Researcher: The target is a cyanobacterial endoribonuclease L-PSP: MPKRVVYAPDVAIPVKAYSQAIDTGSLVFCSGQLAYDAKNDAVFSESAAEQTDYLMQNIQVILDAAGLQLRDVVKTTIFLTDMNDFVSVNEVYARYFDLDPPARSTIGVNALAKGAKVEIEVIASRT

The starting antibody Fv is: VH: EVQLVQSGAEVKKPGESLKISCKGSGNPNTNYYIGWVRQMPGKGLEWMGDIFLFNSKTYYSEKFKVQVTISADKSISTAYLQWSSLKASDTAMYYCARESRQRPLGLDYWGQGTLVTVSS VL: DIVMTQTPLSLSVTPGQPASISCRSSQSLLNSGGNNLLHWYLQKPGQSPQLLIYEASNRFEGVPDRFSGSGSGTDFTLKISRVEAEDVGVYYCMQSLQNPYTFGQGTKVEIK

This is the structural model for those sequences.
Amino acid sequence: MPKRVVYAPDVAIPVKAYSQAIDTGSLVFCSGQLAYDAKNDAVFSESAAEQTDYLMQNIQVILDAAGLQLRDVVKTTIFLTDMNDFVSVNEVYARYFDLDPPARSTIGVNALAKGAKVEIEVIASRT
Amino acid sequence: EVQLVQSGAEVKKPGESLKISCKGSGNPNTNYYIGWVRQMPGKGLEWMGDIFLFNSKTYYSEKFKVQVTISADKSISTAYLQWSSLKASDTAMYYCARESRQRPLGLDYWGQGTLVTVSS
Amino acid sequence: DIVMTQTPLSLSVTPGQPASISCRSSQSLLNSGGNNLLHWYLQKPGQSPQLLIYEASNRFEGVPDRFSGSGSGTDFTLKISRVEAEDVGVYYCMQSLQNPYTFGQGTKVEIK
């Protein structure tokens, strides 16, 4: 099964052993996104809601590089370091997924890279 | 591809107000800065300040912070540079330029420039 | 403010010969991640500046490989291995380590 690396030059370029996304033809697997500020090598904002809005825009860029849109997303996984942020994160998230929203898991975790409060990964389908 | 398109050249008199624009395209998001750079006739480049389109937060160079206002309308991916009262010394070429918060490439894409001429 | 000093301010080069431009900053341009936030631009006659080299040594997309950058901390160099007629213009270094961003004075490159 051939795989293809998705390259979105306007999103932080991976320097470790991962890709922004992998396109298998029928499914596209996007790496989890943080609200990463490459200029400062840090997470943008102390607000989980702002981090969500920021990283959702990055997900759109990566999907666009694969020729897909948010409507093509079939699964999301939301990682939170504090479940008290769930309501505010969900409010922002919902603005991006209004019709036929994807399957979703929302999970509390101990920590995220760079001290992020939110990470979201998505799987999209080409058909 | 990323493009920045600026409003056209302006000829103004001292004391008049002016607002010039810089519209971005080819960027699917607002996670970038638009900076403004002045070039006086025959002179080098001077960074004036910038605005983060995501939240409209601005930073001004001290030299320019009283002279101009930087603003944006992120719904149309447009930044503005504005004078309330132009002076003859404001005659210059004004460029907008993009800086990605995702990749610290400096000012990677530039507009075509807006020539502002202030004379009686 | 970080002062950026370019030398020379003017350079006249025989076609096909190399050229070298120096940029010195008043303080180190290394960020916490170990990257030099120093960038090189070319402004061709009548045009907007264009990015050539970012973070001291990386060529921007579409920039010919005859352009190279080197240096670290406070001392940086842009080299053109074989100058061509299309390379005429004013070259600027710029730091983006801290606001306000500052440019060098520019180096005018001409063909003789």

Where do they meet?

Modeller: The site spans a target loop around Asp10, another carrying Asp37, Ala38, Lys39 and Phe44, and a helix bearing Tyr54, Gln57, Asn58 and Val61. Antibody residues are marked VH or VL and numbered sequentially along each chain; unmarked residues are the target's. All structures and binding effects here are computed, not measured.

Researcher: VH Arg101, in CDR-H3, forms a salt bridge with Asp37, touches Phe44 and makes backbone hydrogen bonds with Ala38 and Lys39. What does VH Arg101→Glu do?

Modeller: Computed binding goes down sharply, and no reliable bound structure emerges. A carboxylate facing Asp37 probably turns attraction into repulsion.

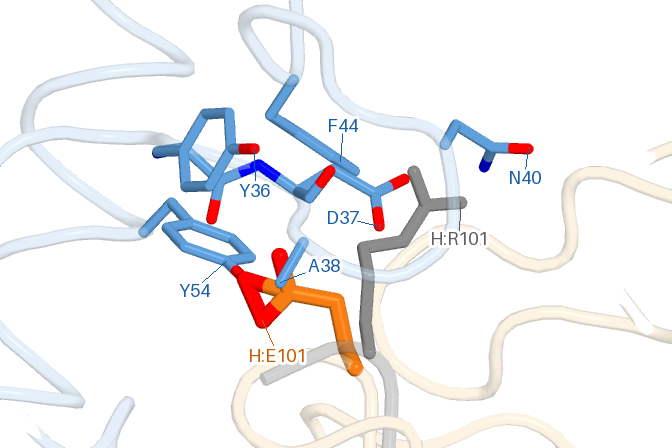
VH Arg101→Glu near Asp37 and Phe44, with the old side chain gray, the new one orange and target residues blue. Throughout, dashed lines are the polar contacts of just the one model drawn; the text goes by what most predictions agree on, which may be fewer bonds.

Researcher: In CDR-H1, VH Asn29 rests against Gln57 and Val61. What about VH Asn29→Arg?

Modeller: This mutant is predicted to bind more tightly and becomes the current lead. Arginine still touches Val61 and reaches Asp10, forming a salt bridge and a hydrogen bond to its backbone. Its length and charge likely let it span helix and loop.

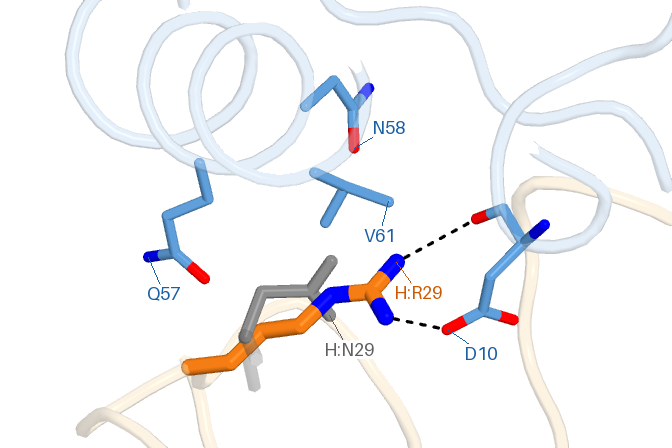
VH Asn29→Arg with Asp10, Gln57 and Val61.

Researcher: VH Arg101 still pairs with Asp37 and lies against Lys39. How does VH Arg101→Tyr fare?

Modeller: It is far less likely to bind, by the model, and its placement is too uncertain to describe. A neutral ring presumably cannot replace the charge pairing, and may fit poorly.

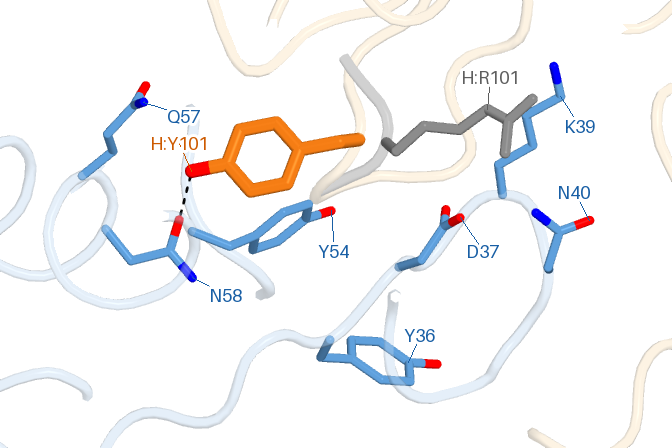
VH Arg101→Tyr with Asp37, Lys39 and Tyr54.

Researcher: VL Ser96, in CDR-L3, only grazes Lys39. And VL Ser96→Tyr?

Modeller: Computed binding goes up, so the mutation is kept. Tyrosine lies against Lys39 and hydrogen-bonds to it through its own backbone. The ring probably offers a surface for the lysine's hydrocarbon stem.

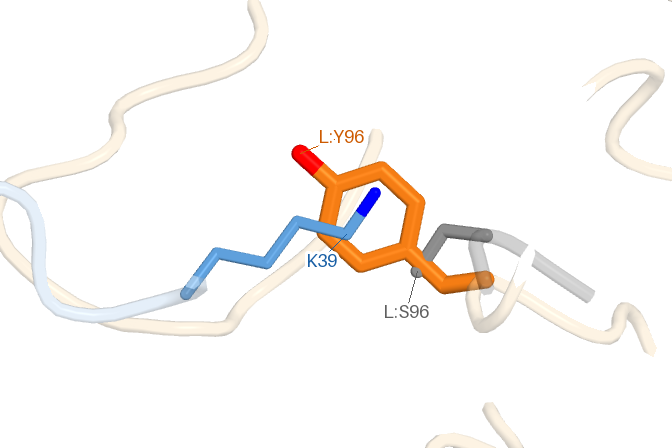
VL Ser96→Tyr beside Lys39.

Researcher: VH Pro104, in CDR-H3, makes marginal contact with Ala38. What happens with VH Pro104→Leu?

Modeller: The mutation is computed to be favorable and joins the current lead. Leucine contacts both Ala38 and Lys39, while the positive charges of VH Arg101 and Lys39 are no longer close. Better nonpolar packing is a plausible cause.

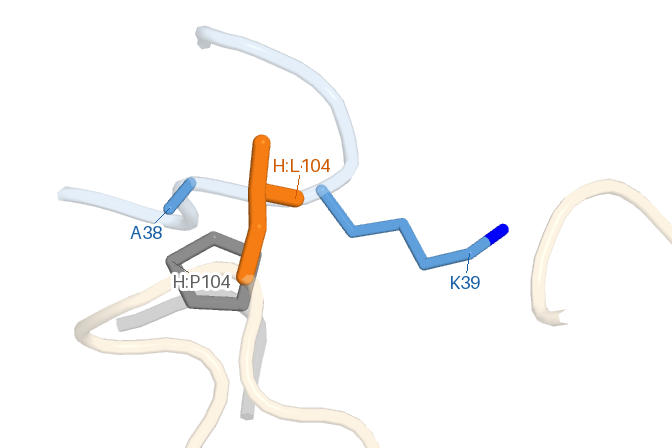
VH Pro104→Leu with Ala38 and Lys39.

Researcher: Nearby, VH Ser100 just brushes Tyr54. What about VH Ser100→Ile?

Modeller: The mutant is more likely to bind, by the model, and becomes the current lead. Isoleucine settles against Asp10, which VH Gln102 stops touching. VL Tyr96 and VL Tyr101 pick up hydrogen bonds to Lys39 in this comparison, although the charge of VH Arg101 again approaches that lysine. Part of the benefit may therefore come from a repositioned loop.

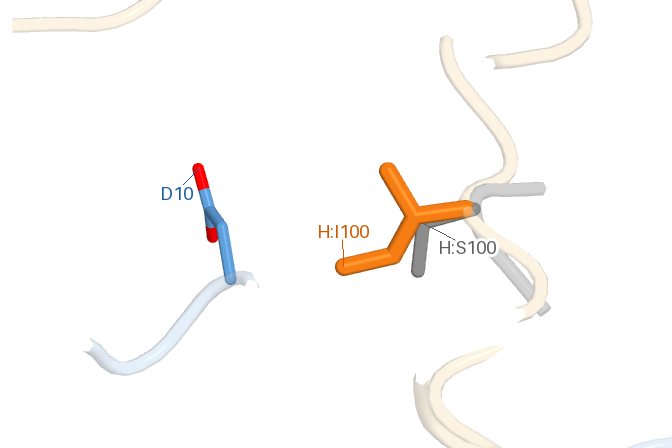
VH Ser100→Ile beside Asp10.

Researcher: In CDR-H2, VH Asn55 scarcely reaches Phe44. What does VH Asn55→Gln do?

Modeller: Computed binding goes down, so asparagine stays. Glutamine does contact Phe44, but VH Phe52 loses Tyr54, and VH Arg101 shifts from Lys39 toward Phe44 and Tyr54. The added contact seems to cost more in neighboring packing than it earns.

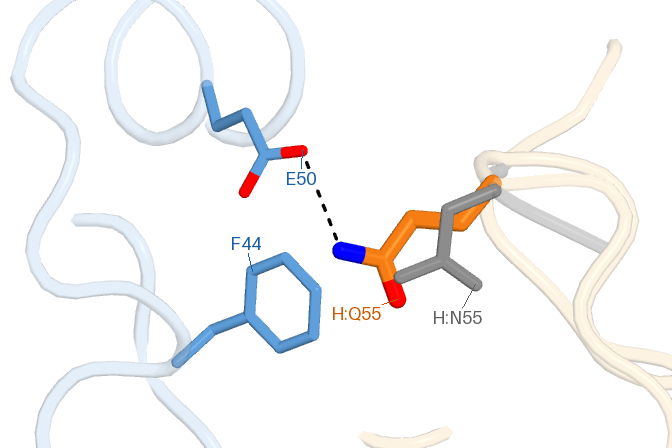
VH Asn55→Gln with Phe44 and Glu50.

Researcher: VH Phe52, also in CDR-H2, sits against Phe44 and Tyr54. And VH Phe52→Trp?

Modeller: It is predicted to bind much more weakly and is set aside. Tryptophan touches the same two rings, but VH Asn31 loses its hydrogen bond to Asn58. Extra bulk may disturb the fit along the helix, though the contacts hardly explain so large a drop.

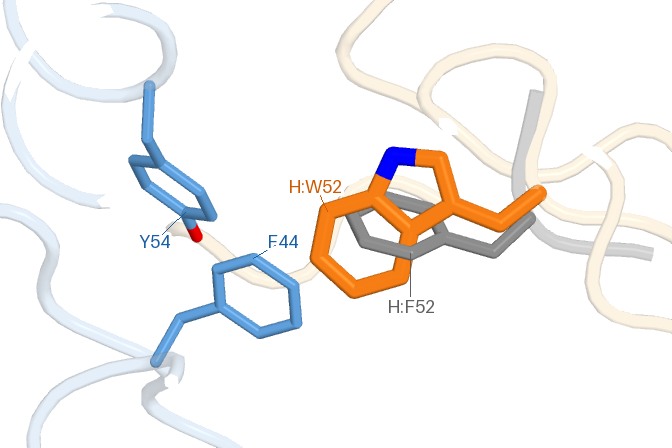
VH Phe52→Trp with Phe44 and Tyr54.

Researcher: VL Leu97, in CDR-L3, has only a glancing contact with Lys39. How about VL Leu97→Tyr?

Modeller: Computed binding is essentially unchanged, and the current lead stands. Tyrosine is equally peripheral, which likely explains the tolerance, even though VL Tyr101 loses its hydrogen bond to Lys39.

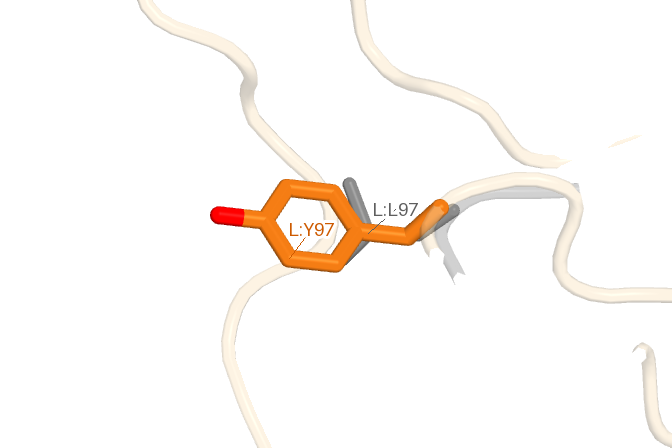
Close-up of VL Leu97→Tyr.

Researcher: Back at VH Phe52, against Phe44 and Tyr54, what does VH Phe52→Tyr give?

Modeller: This is computed to be strongly unfavorable, so phenylalanine remains. Both aromatic contacts persist, and gains elsewhere include a salt bridge from VH Arg29 to Asp64. However, VH Phe54 loses Phe44 and Glu50, and VH Asn31 loses its bond to the Tyr54 backbone. As with tryptophan, enlarging this side chain appears to unsettle its neighbors.

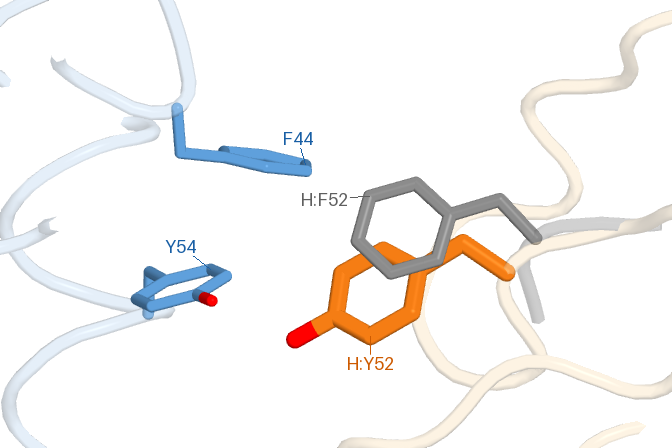
VH Phe52→Tyr with Phe44 and Tyr54.

Researcher: VH Arg103, in CDR-H3, hydrogen-bonds to the Pro9 backbone and lies along Val11 and Ile13. What about VH Arg103→Ile?

Modeller: Computed binding goes down steeply, and the mutation is dropped. Isoleucine touches Asp10 and Val11, but the Pro9 bond is gone, as is the salt bridge from VH Arg101 to Asp37. Losing one anchor may shift the rest of CDR-H3.

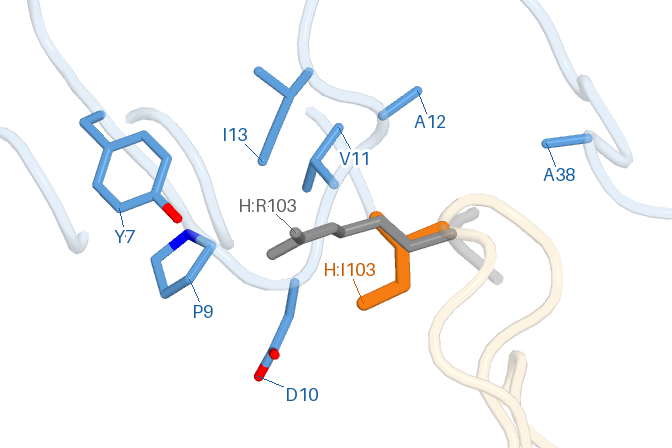
VH Arg103→Ile with Pro9, Asp10, Val11 and Ile13.

Researcher: And VH Arg103→Leu, starting from those same contacts with Pro9, Val11 and Ile13?

Modeller: That mutant is predicted to bind more weakly, though the loss is smaller than with isoleucine. Arginine stays. Leucine contacts Asp10 and Ala12, and the same hydrogen bond and salt bridge disappear, along with the bond from VL Glu61 to Tyr7. Both mutants suggest that this position needs reach and a hydrogen-bond donor.

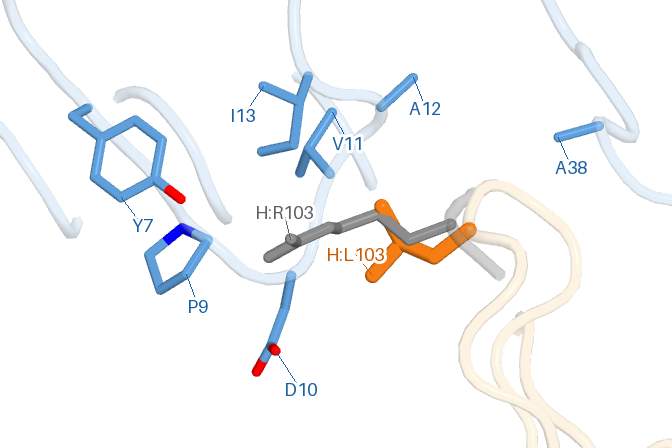
VH Arg103→Leu with Pro9, Asp10 and Ala12.

Researcher: VH Leu104 now covers Ala38 and Lys39. What does VH Leu104→Val do?

Modeller: Predicted binding stays about level, so leucine is retained. Valine touches the same pair, suggesting that either branched nonpolar side chain is enough.

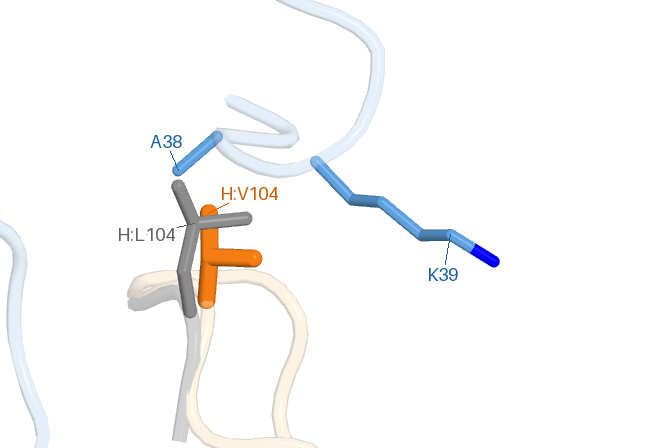
VH Leu104→Val with Ala38 and Lys39.

Researcher: VL Glu61, in CDR-L2, hydrogen-bonds to Tyr7. How does VL Glu61→Ser fare?

Modeller: By the model, it is less likely to bind, so glutamate stays. Serine makes no lasting target contact and is probably too short to reach Tyr7.

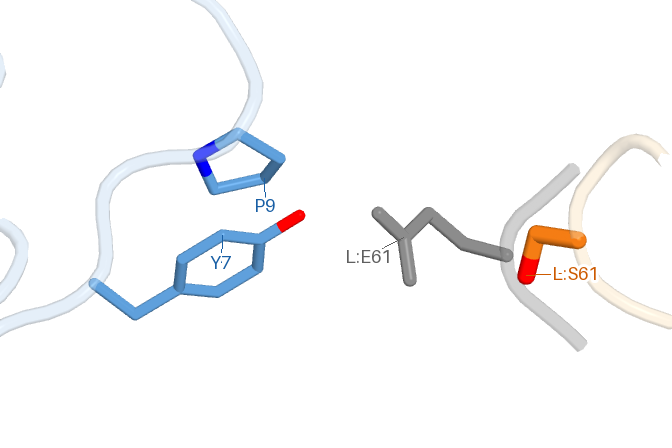
VL Glu61→Ser with Tyr7 and Pro9.

Researcher: VL Tyr96 holds Lys39 through packing and a backbone hydrogen bond. What about VL Tyr96→Arg?

Modeller: The mutation is computed to be unfavorable and is not kept. Both contacts vanish, and arginine puts a positive charge near Lys39. Repulsion likely adds to the cost of the lost packing.

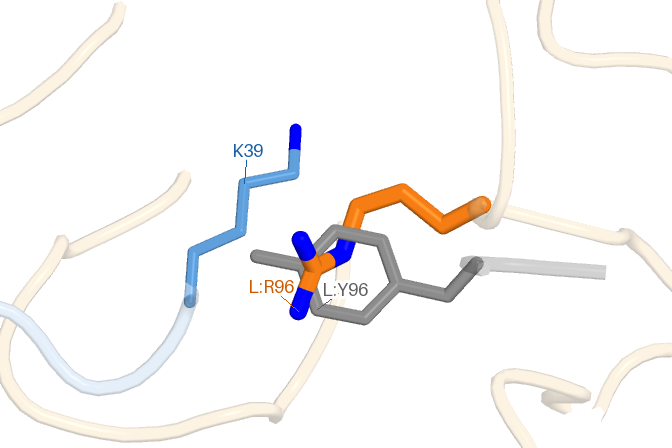
VL Tyr96→Arg beside Lys39.

Researcher: VH Arg101 pairs with Asp37, bonds to the Ala38 backbone and sits close to Lys39. What happens with VH Arg101→Leu?

Modeller: Computed binding goes down, leaving the current lead in place. Leucine keeps the backbone bond and touches Asp37, Phe44 and Tyr54, but forms no salt bridge. Together with glutamate and tyrosine, it suggests that the positive charge is worth having even beside Lys39.

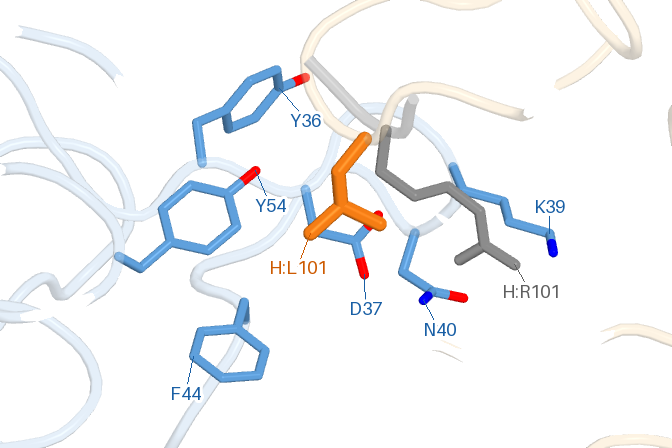
VH Arg101→Leu with Asp37, Phe44 and Tyr54.

Researcher: Which design ranks highest overall?

Modeller: The one carrying VH Asn29→Arg/Ser100→Ile/Pro104→Leu and VL Ser96→Tyr, which is predicted to bind much more tightly than the start. Its sequence is: VH: EVQLVQSGAEVKKPGESLKISCKGSGNPRTNYYIGWVRQMPGKGLEWMGDIFLFNSKTYYSEKFKVQVTISADKSISTAYLQWSSLKASDTAMYYCAREIRQRLLGLDYWGQGTLVTVSS VL: DIVMTQTPLSLSVTPGQPASISCRSSQSLLNSGGNNLLHWYLQKPGQSPQLLIYEASNRFEGVPDRFSGSGSGTDFTLKISRVEAEDVGVYYCMQYLQNPYTFGQGTKVEIK

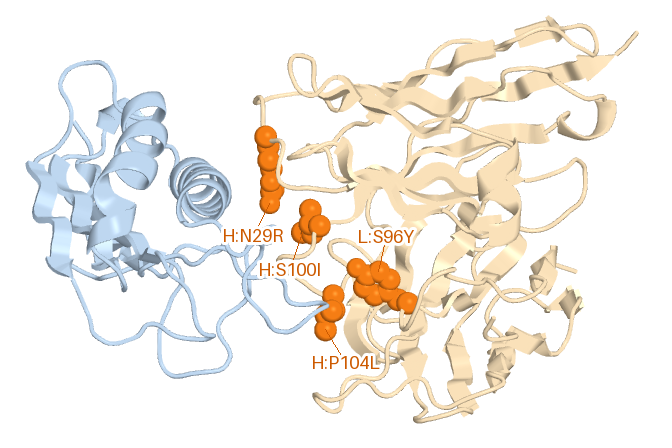
The final complex, with the target pale blue, the binder pale orange and side chains that differ from the start as orange spheres.

Researcher: So what does this target want from a binder?

Modeller: The predictions favor arginines at three anchors: VH 29 for Asp10, VH 101 for Asp37 and VH 103 for the Pro9 backbone. They favor isoleucine at VH 100, leucine or valine at VH 104, tyrosine at VL 96 against Lys39, and glutamate at VL 61 to reach Tyr7. Phenylalanine at VH 52 suits Phe44 and Tyr54. VH Phe54 shares that patch, and VH Thr30 and VH Asn31 hydrogen-bond to the helix, though no mutant tests those three.

The predictions argue against removing the anchoring arginines, enlarging VH 52 or VH 55, shortening VL 61 to serine, or placing a positive charge at VL 96. A new contact is best weighed against what it displaces nearby.